# Side-chain edits in a minibinder against a Mycoplasma BspA family surface protein

A binding site on a single helix poses a particular chemical problem: the binder must cover a narrow strip of nonpolar side chains while accommodating the polar and charged groups along its edges. Here that helix lies at the C-terminal end of the target sequence, which comes from a BspA family leucine-rich repeat surface protein of the Mycoplasma mycoides group. All structures and outcomes below are computed predictions, and real binding may differ.

Target sequence: MAIILKQAIYNADKTECLEIGYFLNSKSEIQIQHMPITIKKVPSALPKEITSLKEAFQANLNKFIDGIQYWDTSNVTDMSFMFNGAQNFNQDISSWKTSKVKNMSFMFSGCRCFNQNISKWDFSRVINISYMFEATNSFKKTYLNLILISYLLEKIERKTL

Starting binder: MLTPETIERVRRKLEQLRDSGKREAGAELARELLAIPTFTDPRLRRVARRFLRRYRRDRRRAA

Co-folded model of the target and the binder:
């Protein structure tokens, strides 16, 4: 059973998150509450307690979610499903810090419009990229190739230490 | 198009794995690189394929 630590507050039409909600999940991680699919604006400050962004913006309808570009993601370990099914999403999040992220599975699955260069992200601790780019029809092949090579090199490095 | 630096990074890692006796891990890496669906750079494909040919040959001789 999830334990709500802070309840999210949204505006009346569910287009803006006024306060980010989070809960203690079954893995004892502090996880962001999934936001309504209509959200297009969030606070620029990500609560430092949050280590899981799992499903945060699943099925989101918007090209941009204003505020996430400012998030300090340096404590985040799980970004799985974060934009799963967010068909229009195409925001520059290349500045996010990913050095502690372990799980990126399904992160951009179904993001038909996503085409931002995230190949410079730190993949050194990423252990799961299953379906990360499934159906990302607009994603540049050179970005994808660089990401996969980096992931594979780090994976084999860990395996052979 | 991949940079020469990226290709050399992969080459060095495969050589390191072979030279340290971790040939099975090197073959795994080479196979995973070749399995990337959009992987079209002929130089990197050649590096991976050359490793696998040598690996398969060496296994046959050891068997």
């Amino acid at each position: 059973m999830a334990i709500i630590l802070k309840q999210a507050i949204y505006n009346a039409d569910k287009t803006e998150c006024l306060e980010i909600g989070y809960f203690l999940n079954s893995k004892s991680e502090i996880q962001i509450q999934h936001m309504p699919i209509t959200i297009k604006k969030v606070p620029s400050a990500l609560p430092k307690e949050i280590t899981s962004l799992k499903e945060a913006f699943q099925a989101n309808l918007n090209k941009f979610i204003d505020g996430i570009q400012y998030w300090d993601t340096s404590n985040v370990t799980d970004m799985s499903f974060m934009f799963n099914g967010a068909q229009n999403f195409n925001q520059d999040i290349s500045s996010w810090k990913t050095s502690k992220v372990k799980n990126m599975s399904f992160m951009f699955s179904g993001c038909r419009c996503f085409n931002q260069n995230i190949s410079k992200w730190d993949f050194s601790r990423v252990i799961n990229i299953s379906y990360m780019f499934e159906a990302t029809n607009s994603f540049k092949k050179t970005y994808l190739n660089l990401i996969l090579i980096s992931y594979l090199l780090e994976k084999i490095e860990r395996k052979t230490l | 198009m991949l940079t020469p630096e990226t290709i050399e990074r992969v080459r060095r890692k495969l050589e390191q794995l072979r030279d340290s006796g971790k040939r099975e891990a090197g073959a795994e890496l080479a196979r995973e690189l070749l399995a990337i669906p959009t992987f079209t750079d002929p130089r990197l494909r050649r590096v991976a394929r050359r490793f696998l040919r040598r690996y398969r040959r060496d296994r046959r001789r050891a068997a």

The binder has three helices and 63 residues, so every residue numbered above 63 belongs to the target. The site presents Leu146, Leu148, Ile149, Leu152, Leu153 and Ile156, bordered by Asn145, Glu154, Lys155, Glu157, Lys159 and Thr160. Each step edits the parent sequence, meaning the best design so far, and is judged against it.

## Step 1: L29F

By the model's reckoning, the L29F variant binds about as well as the parent sequence. Leu29, in the binder's second helix, rests against the target's Leu152 and Ile156. Phenylalanine keeps these contacts and reaches Leu153, while the binder's Ala25 loses touch with Ile156. The position seems to have room for a larger nonpolar group without profiting from it, and the edit is not kept.

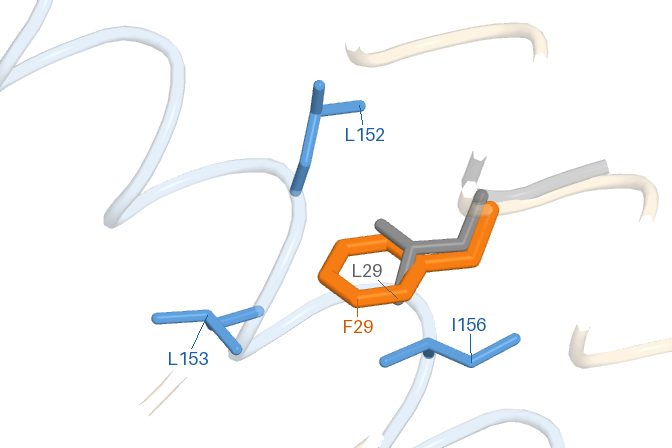
L29F beside Leu152, Leu153 and Ile156, with the old side chain in gray, the new one in orange and target residues in blue. Only one of the repeated predictions is pictured each time, with dashes for its possible hydrogen bonds; the text counts only contacts that most of the models share.

## Step 2: K13F+E32D

Predicted binding after K13F+E32D is much weaker. Lys13, in the first helix, lays its aliphatic stem on the target's Leu153 and Ile156 and pairs its charged tip with Glu157. Phenylalanine touches the same residues but cannot form the salt bridge. In the second helix, the shorter Asp32 stays on Leu152 but gives up the salt bridge that Glu32 makes with Lys155. The binder's Thr6, Leu17 and Ala25 also lose contacts, although Phe39 gains one with Asn145. This step alone cannot divide the cost between the edits, and both are discarded.

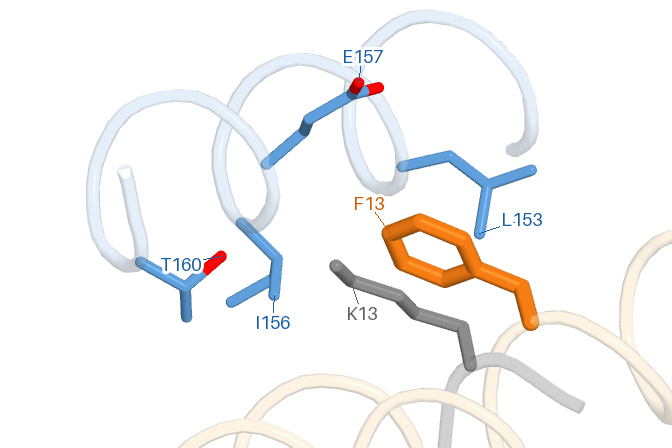
K13F with the target's Leu153, Ile156, Glu157 and Thr160.

## Step 3: L29D+L33M

L29D+L33M likely makes the binder far looser than the parent sequence. Both original leucines lie in the second helix and cover the target's Leu152, with Leu29 also on Ile156. The variant has no reliably modelled placement, so its contacts are unknown. Burying a carboxylate against nonpolar side chains is a plausible cause, but the methionine may contribute. Both leucines stay.

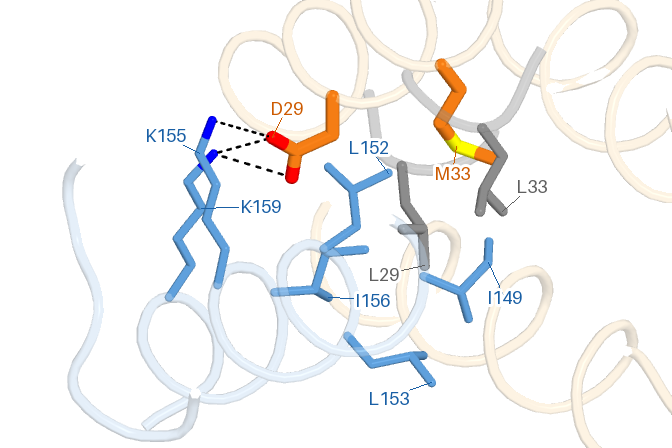
L29D and L33M with the target's Ile149, Leu152, Leu153, Lys155, Ile156 and Lys159.

## Step 4: T6L+K13Y

On evaluation, T6L+K13Y is expected to bind much more weakly than the parent sequence. Thr6, in the first helix, normally sits against the target's Leu146 and Ile149. Leucine adds bulk there, while tyrosine removes the charge that Lys13 offers to Glu157. Either could disturb the helix's fit, but the model cannot place this variant with confidence. Neither edit is retained.

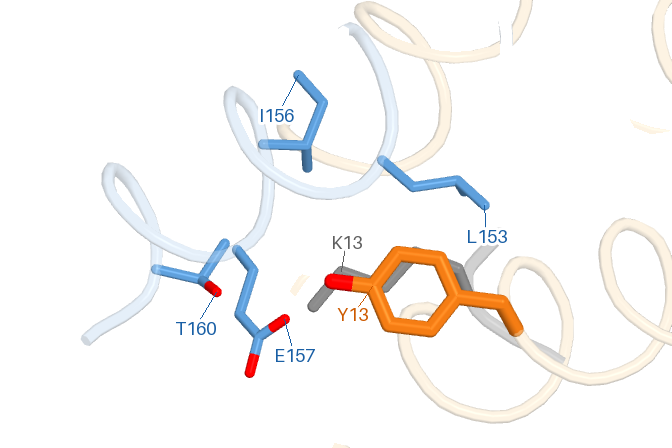
K13Y with the target's Leu153, Ile156, Glu157 and Thr160.

## Step 5: K22R

The model rates the K22R variant a weaker binder than the parent sequence. Lys22, in the loop between the first two helices, lies against the target's Thr160 and hydrogen-bonds to its backbone. Arginine preserves both interactions and adds a further hydrogen bond to Thr160. The contacts therefore do not explain the decline, and an added hydrogen bond is no guarantee of improvement. Lysine remains.

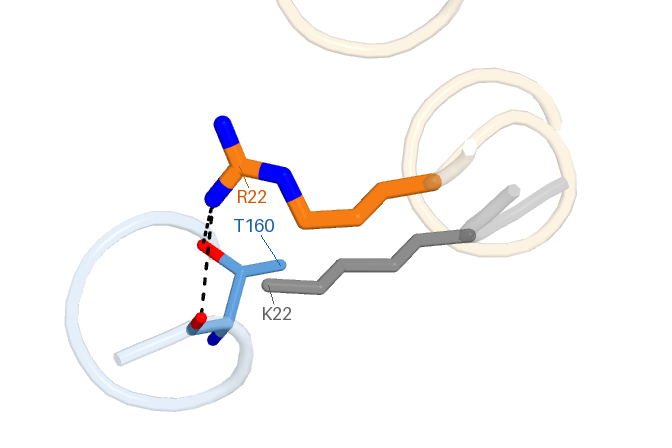
K22R with the target's Thr160.

## Step 6: L17A

Computed binding after L17A is much weaker. Leu17, in the first helix, leans on the target's Thr160, whereas alanine only grazes Thr160 and Ile156. The binder's Lys22 loses its backbone hydrogen bond and Ile36 leaves Leu152. New contacts from Glu28 to Lys155 and from Phe39 to Asn145 do not compensate. Leucine's nonpolar bulk probably supports this end of the interface, and the edit is rejected.

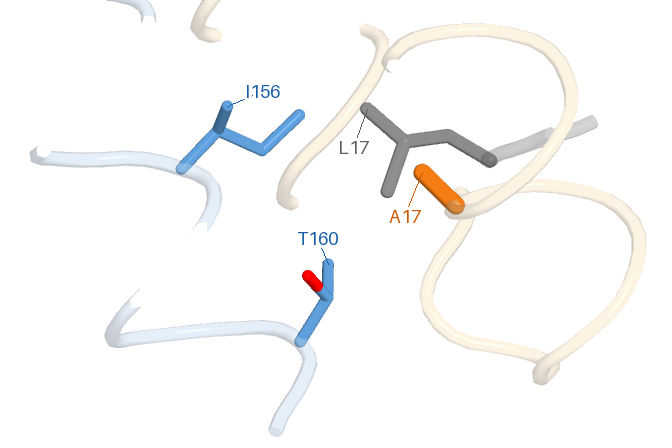
L17A with the target's Ile156 and Thr160.

## Step 7: L2S+F39V

L2S+F39V likely leaves the binder neither tighter nor looser. Leu2, in the N-terminal loop, covers the target's Leu146 and Ile149, and serine makes no lasting contact in its place. In the loop after the second helix, Phe39 only brushes Asn145 and Ile149, while valine settles against Asn145. The binder's Leu33 also gains Ile149. Either the Leu2 contacts matter little or the gains offset their loss. The parent sequence is unchanged.

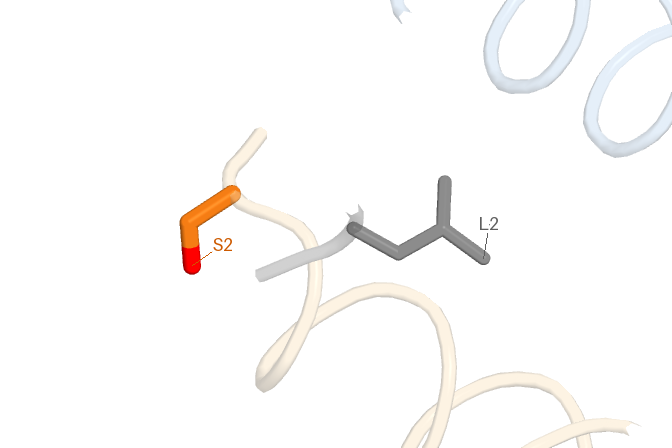
L2S, with the old binder laid onto the new pose and no target residue close enough to draw.

## Step 8: K13H+I36W

When evaluated, K13H+I36W gives a far weaker predicted binder than the parent sequence. His13 retains the target's Leu153, but loses Ile156 and replaces the Glu157 salt bridge with a hydrogen bond. At loop position 36, isoleucine contacts Leu148 and Leu152, whereas the larger tryptophan contacts Leu148 and Tyr151. The binder's Phe39 gains Asn145 and Leu148, but Thr6, Leu17 and Lys22 each lose an interaction. These scattered changes suggest a shifted fit, for which either edit could be responsible. Both are dropped.

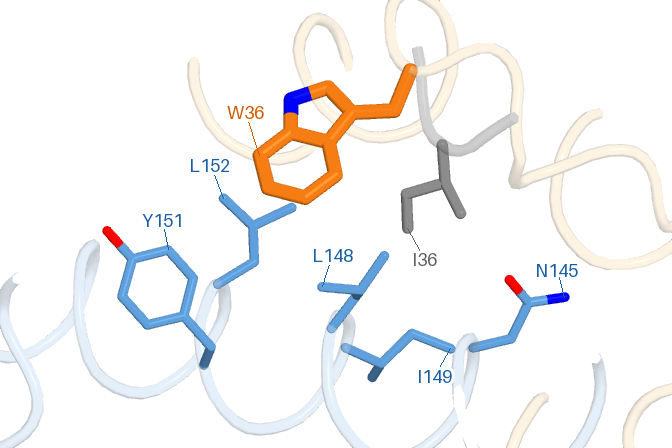
I36W with the target's Asn145, Leu148, Ile149, Tyr151 and Leu152.

## Step 9: K13M+L44Y

According to the model, the K13M+L44Y variant binds much more weakly than the parent sequence. Methionine resembles the stem of Lys13 and contacts the target's Leu153, Ile156 and Glu157, but it has no charge for a salt bridge. In the third helix, Leu44 touches Ile149, while tyrosine finds no stable partner on the target. The binder's Leu2 also leaves Ile149. The recurring decline when Lys13 is replaced suggests that its charge matters, although a second edit is always present. The variant is set aside.

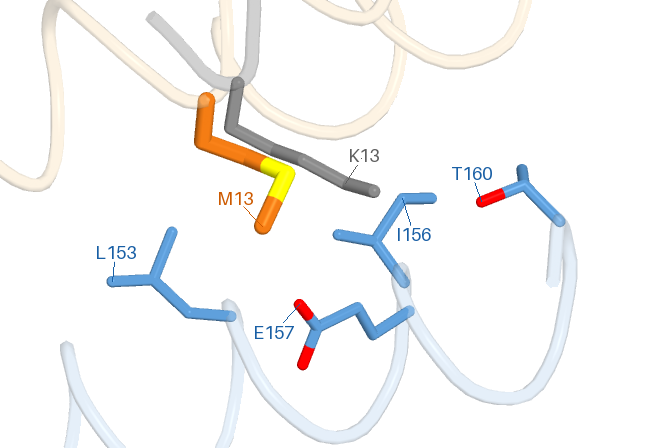
K13M with the target's Leu153, Ile156, Glu157 and Thr160.

## Step 10: L17K

Binding after L17K is predicted to be weaker. Lysine keeps the binder's contact with the target's Thr160, adds a hydrogen bond to it and forms a salt bridge with Glu157. The decline is smaller than with alanine, perhaps because the long stem replaces some of leucine's bulk. The new polar interactions may not repay the cost of stripping water from a charged group. Leu17 is retained.

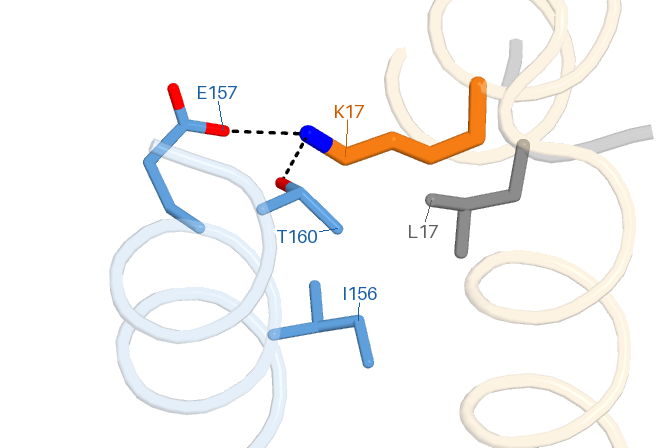
L17K with the target's Ile156, Glu157 and Thr160.

## Step 11: L2N+A48L

L2N+A48L likely makes the binder tighter than the parent sequence. Like serine, asparagine at position 2 gives up leucine's contacts with the target's Leu146 and Ile149. Position 48, in the third helix, has no persistent target contact as either alanine or leucine. Elsewhere, the binder's Leu33 gains Ile149 and Phe39 settles on Asn145. Any benefit thus appears indirect, possibly through packing within the binder, and cannot be credited to either edit alone. Both enter the parent sequence.

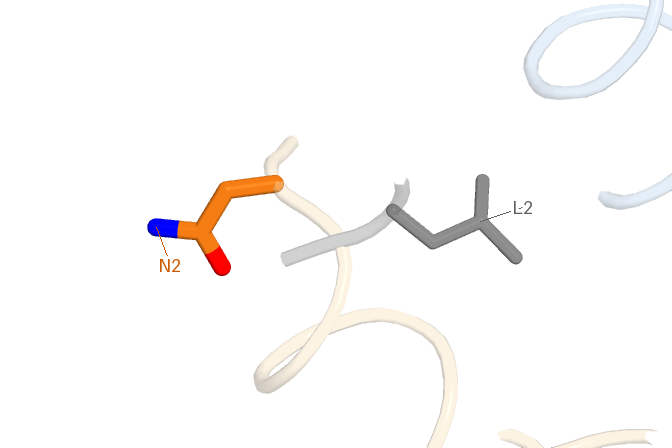
L2N, with the old binder laid onto the new pose and no target residue close enough to draw.

## Step 12: L17Q+L29V

Evaluation of L17Q+L29V predicts much weaker binding than for the new parent sequence. In that parent, the binder's Leu17 meets the target's Thr160, and Leu29 spans Leu152, Leu153 and Ile156. Glutamine makes the first position polar, while valine shortens the second and favors a helix less. No dependable pose emerges. The result agrees with the earlier losses at position 17, but the share due to valine is unknown. Neither edit is carried forward.

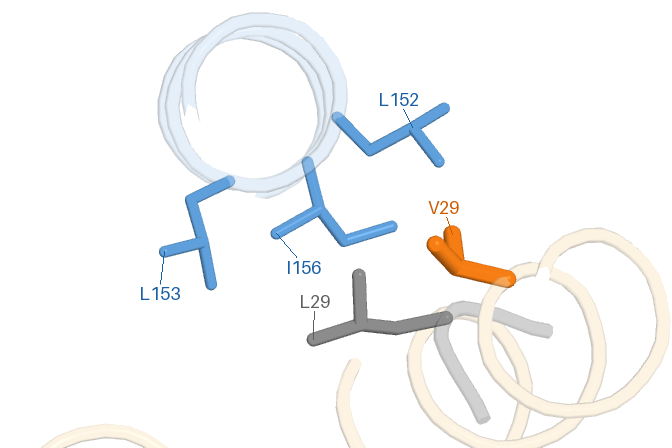
L29V with the target's Leu152, Leu153 and Ile156, the variant laid onto the earlier design's pose.

## Step 13: F39Q

In the model, the F39Q variant is about as good a binder as the parent sequence. The binder's Phe39 now rests on the target's Asn145, whereas glutamine only skims Asn145 and Ile149. The aromatic ring appears dispensable in this loop, but the amide brings no evident advantage, and the edit is not adopted.

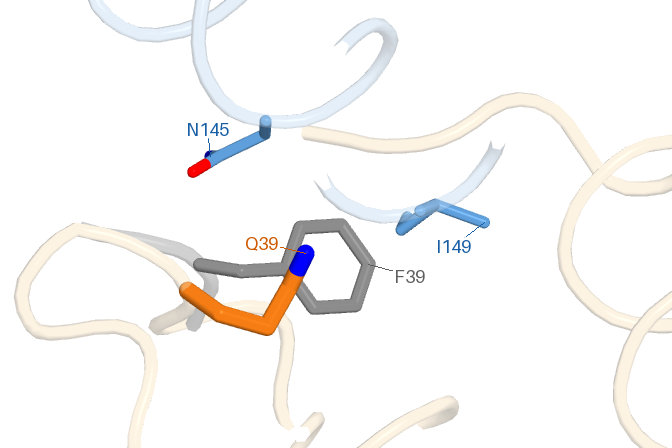
F39Q with the target's Asn145 and Ile149.

## Step 14: F39L

Modelled binding after F39L is stronger. Leucine contacts the target's Asn145 just as phenylalanine does, and the binder's Ile36 loses its contact with Leu152. These contacts do not account for the gain. Leucine may simply fit the loop better than a rigid ring or a polar amide. F39L joins the parent sequence.

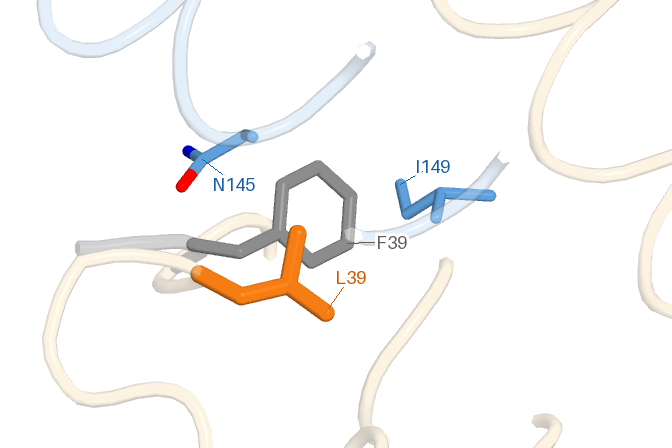
F39L with the target's Asn145 and Ile149.

## Step 15: T6E+E24D

T6E+E24D likely gives a looser binder than the parent sequence. Thr6 touches the target's Leu146 and Ile149, while glutamate keeps only Leu146. Position 24, in the second helix, makes no sustained target contact with either acidic side chain. The binder's Ile36 regains Leu152. The contacts point toward position 6, although this pair cannot establish that, and both edits are discarded.

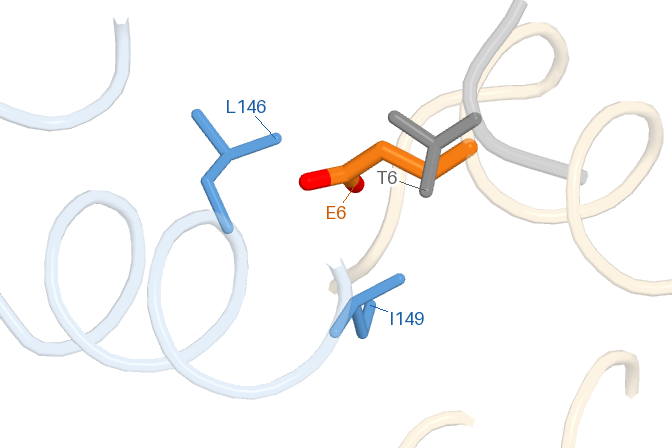
T6E with the target's Leu146 and Ile149.

## Step 16: T6E

Evaluated alone, T6E is also expected to bind more weakly than the parent sequence. Glu6 again retains the target's Leu146 and loses Ile149, and Ile36 again recovers Leu152. T6E is thus sufficient for a decline without E24D. Compact threonine, with its methyl group, probably suits this nonpolar patch better than a long, charged side chain. Thr6 stays.

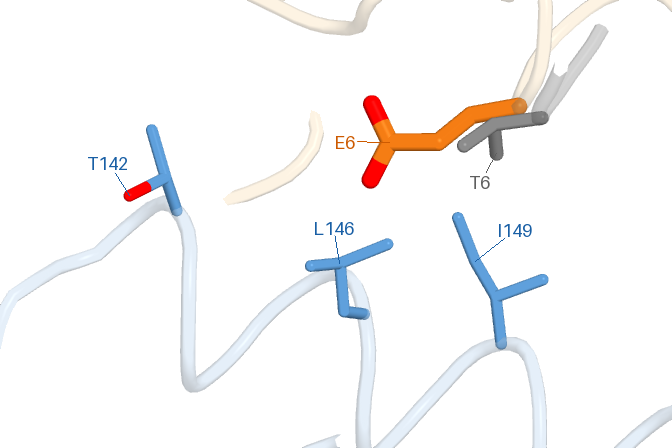
T6E with the target's Thr142, Leu146 and Ile149.

## Step 17: E32D

By the model's estimate, the E32D variant binds about as well as the parent sequence. Aspartate keeps the binder's contact with the target's Leu152 but loses the salt bridge to Lys155, which therefore seems to contribute little. This points to K13F as the main cause of the large decline in step 2, with the caveat that the parent sequence has since changed. The edit is not kept.

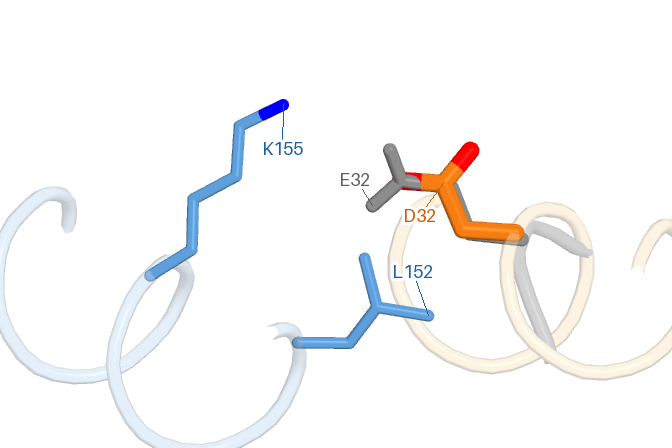
E32D with the target's Leu152 and Lys155.

## The design with L2N+F39L+A48L

The best design overall comes from step 14. It has a confidently modelled interface and is predicted to bind more strongly than the starting binder.

Final binder: MNTPETIERVRRKLEQLRDSGKREAGAELARELLAIPTLTDPRLRRVLRRFLRRYRRDRRRAA

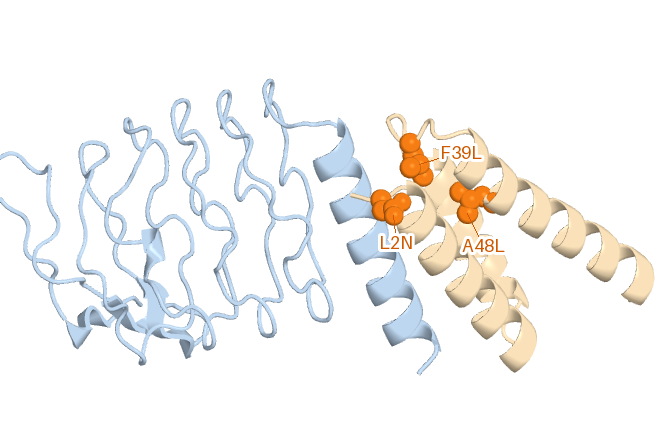
The whole final complex, with the target in pale blue, the binder in pale orange and the side chains that differ from the start as orange spheres.

## What the predictions favor against this target

The predictions favor continuous nonpolar cover of the target helix. The binder's Leu29 and Leu33 lie over Ile149, Leu152, Leu153 and Ile156, with Ile36 on Leu148. Position 29 accepts leucine or phenylalanine, whereas paired edits placing aspartate or valine there fare very poorly. Along the first helix, the preferred residues are a compact threonine at position 6 against Leu146 and Ile149, a lysine at position 13 that crosses Leu153 and Ile156 to pair with Glu157, and a leucine at position 17 against Ile156 and Thr160. The case for Lys13 rests on paired edits.

In the binder's loops, lysine is favored over arginine at position 22 beside Thr160. Leucine is the best residue tried at position 39 beside Asn145, to which Thr38 also hydrogen-bonds. Asn2 and Leu48 are favored as a pair, although neither holds a steady target contact, and the salt bridge from Glu32 to Lys155 appears optional.

The changes to avoid are a negative charge at position 6, loss of the positive charge at position 13, a small or polar residue at position 17 and, less certainly, a short or charged one at position 29. On this helix, the predictions reward preserving nonpolar fit over adding polar contacts at its edge.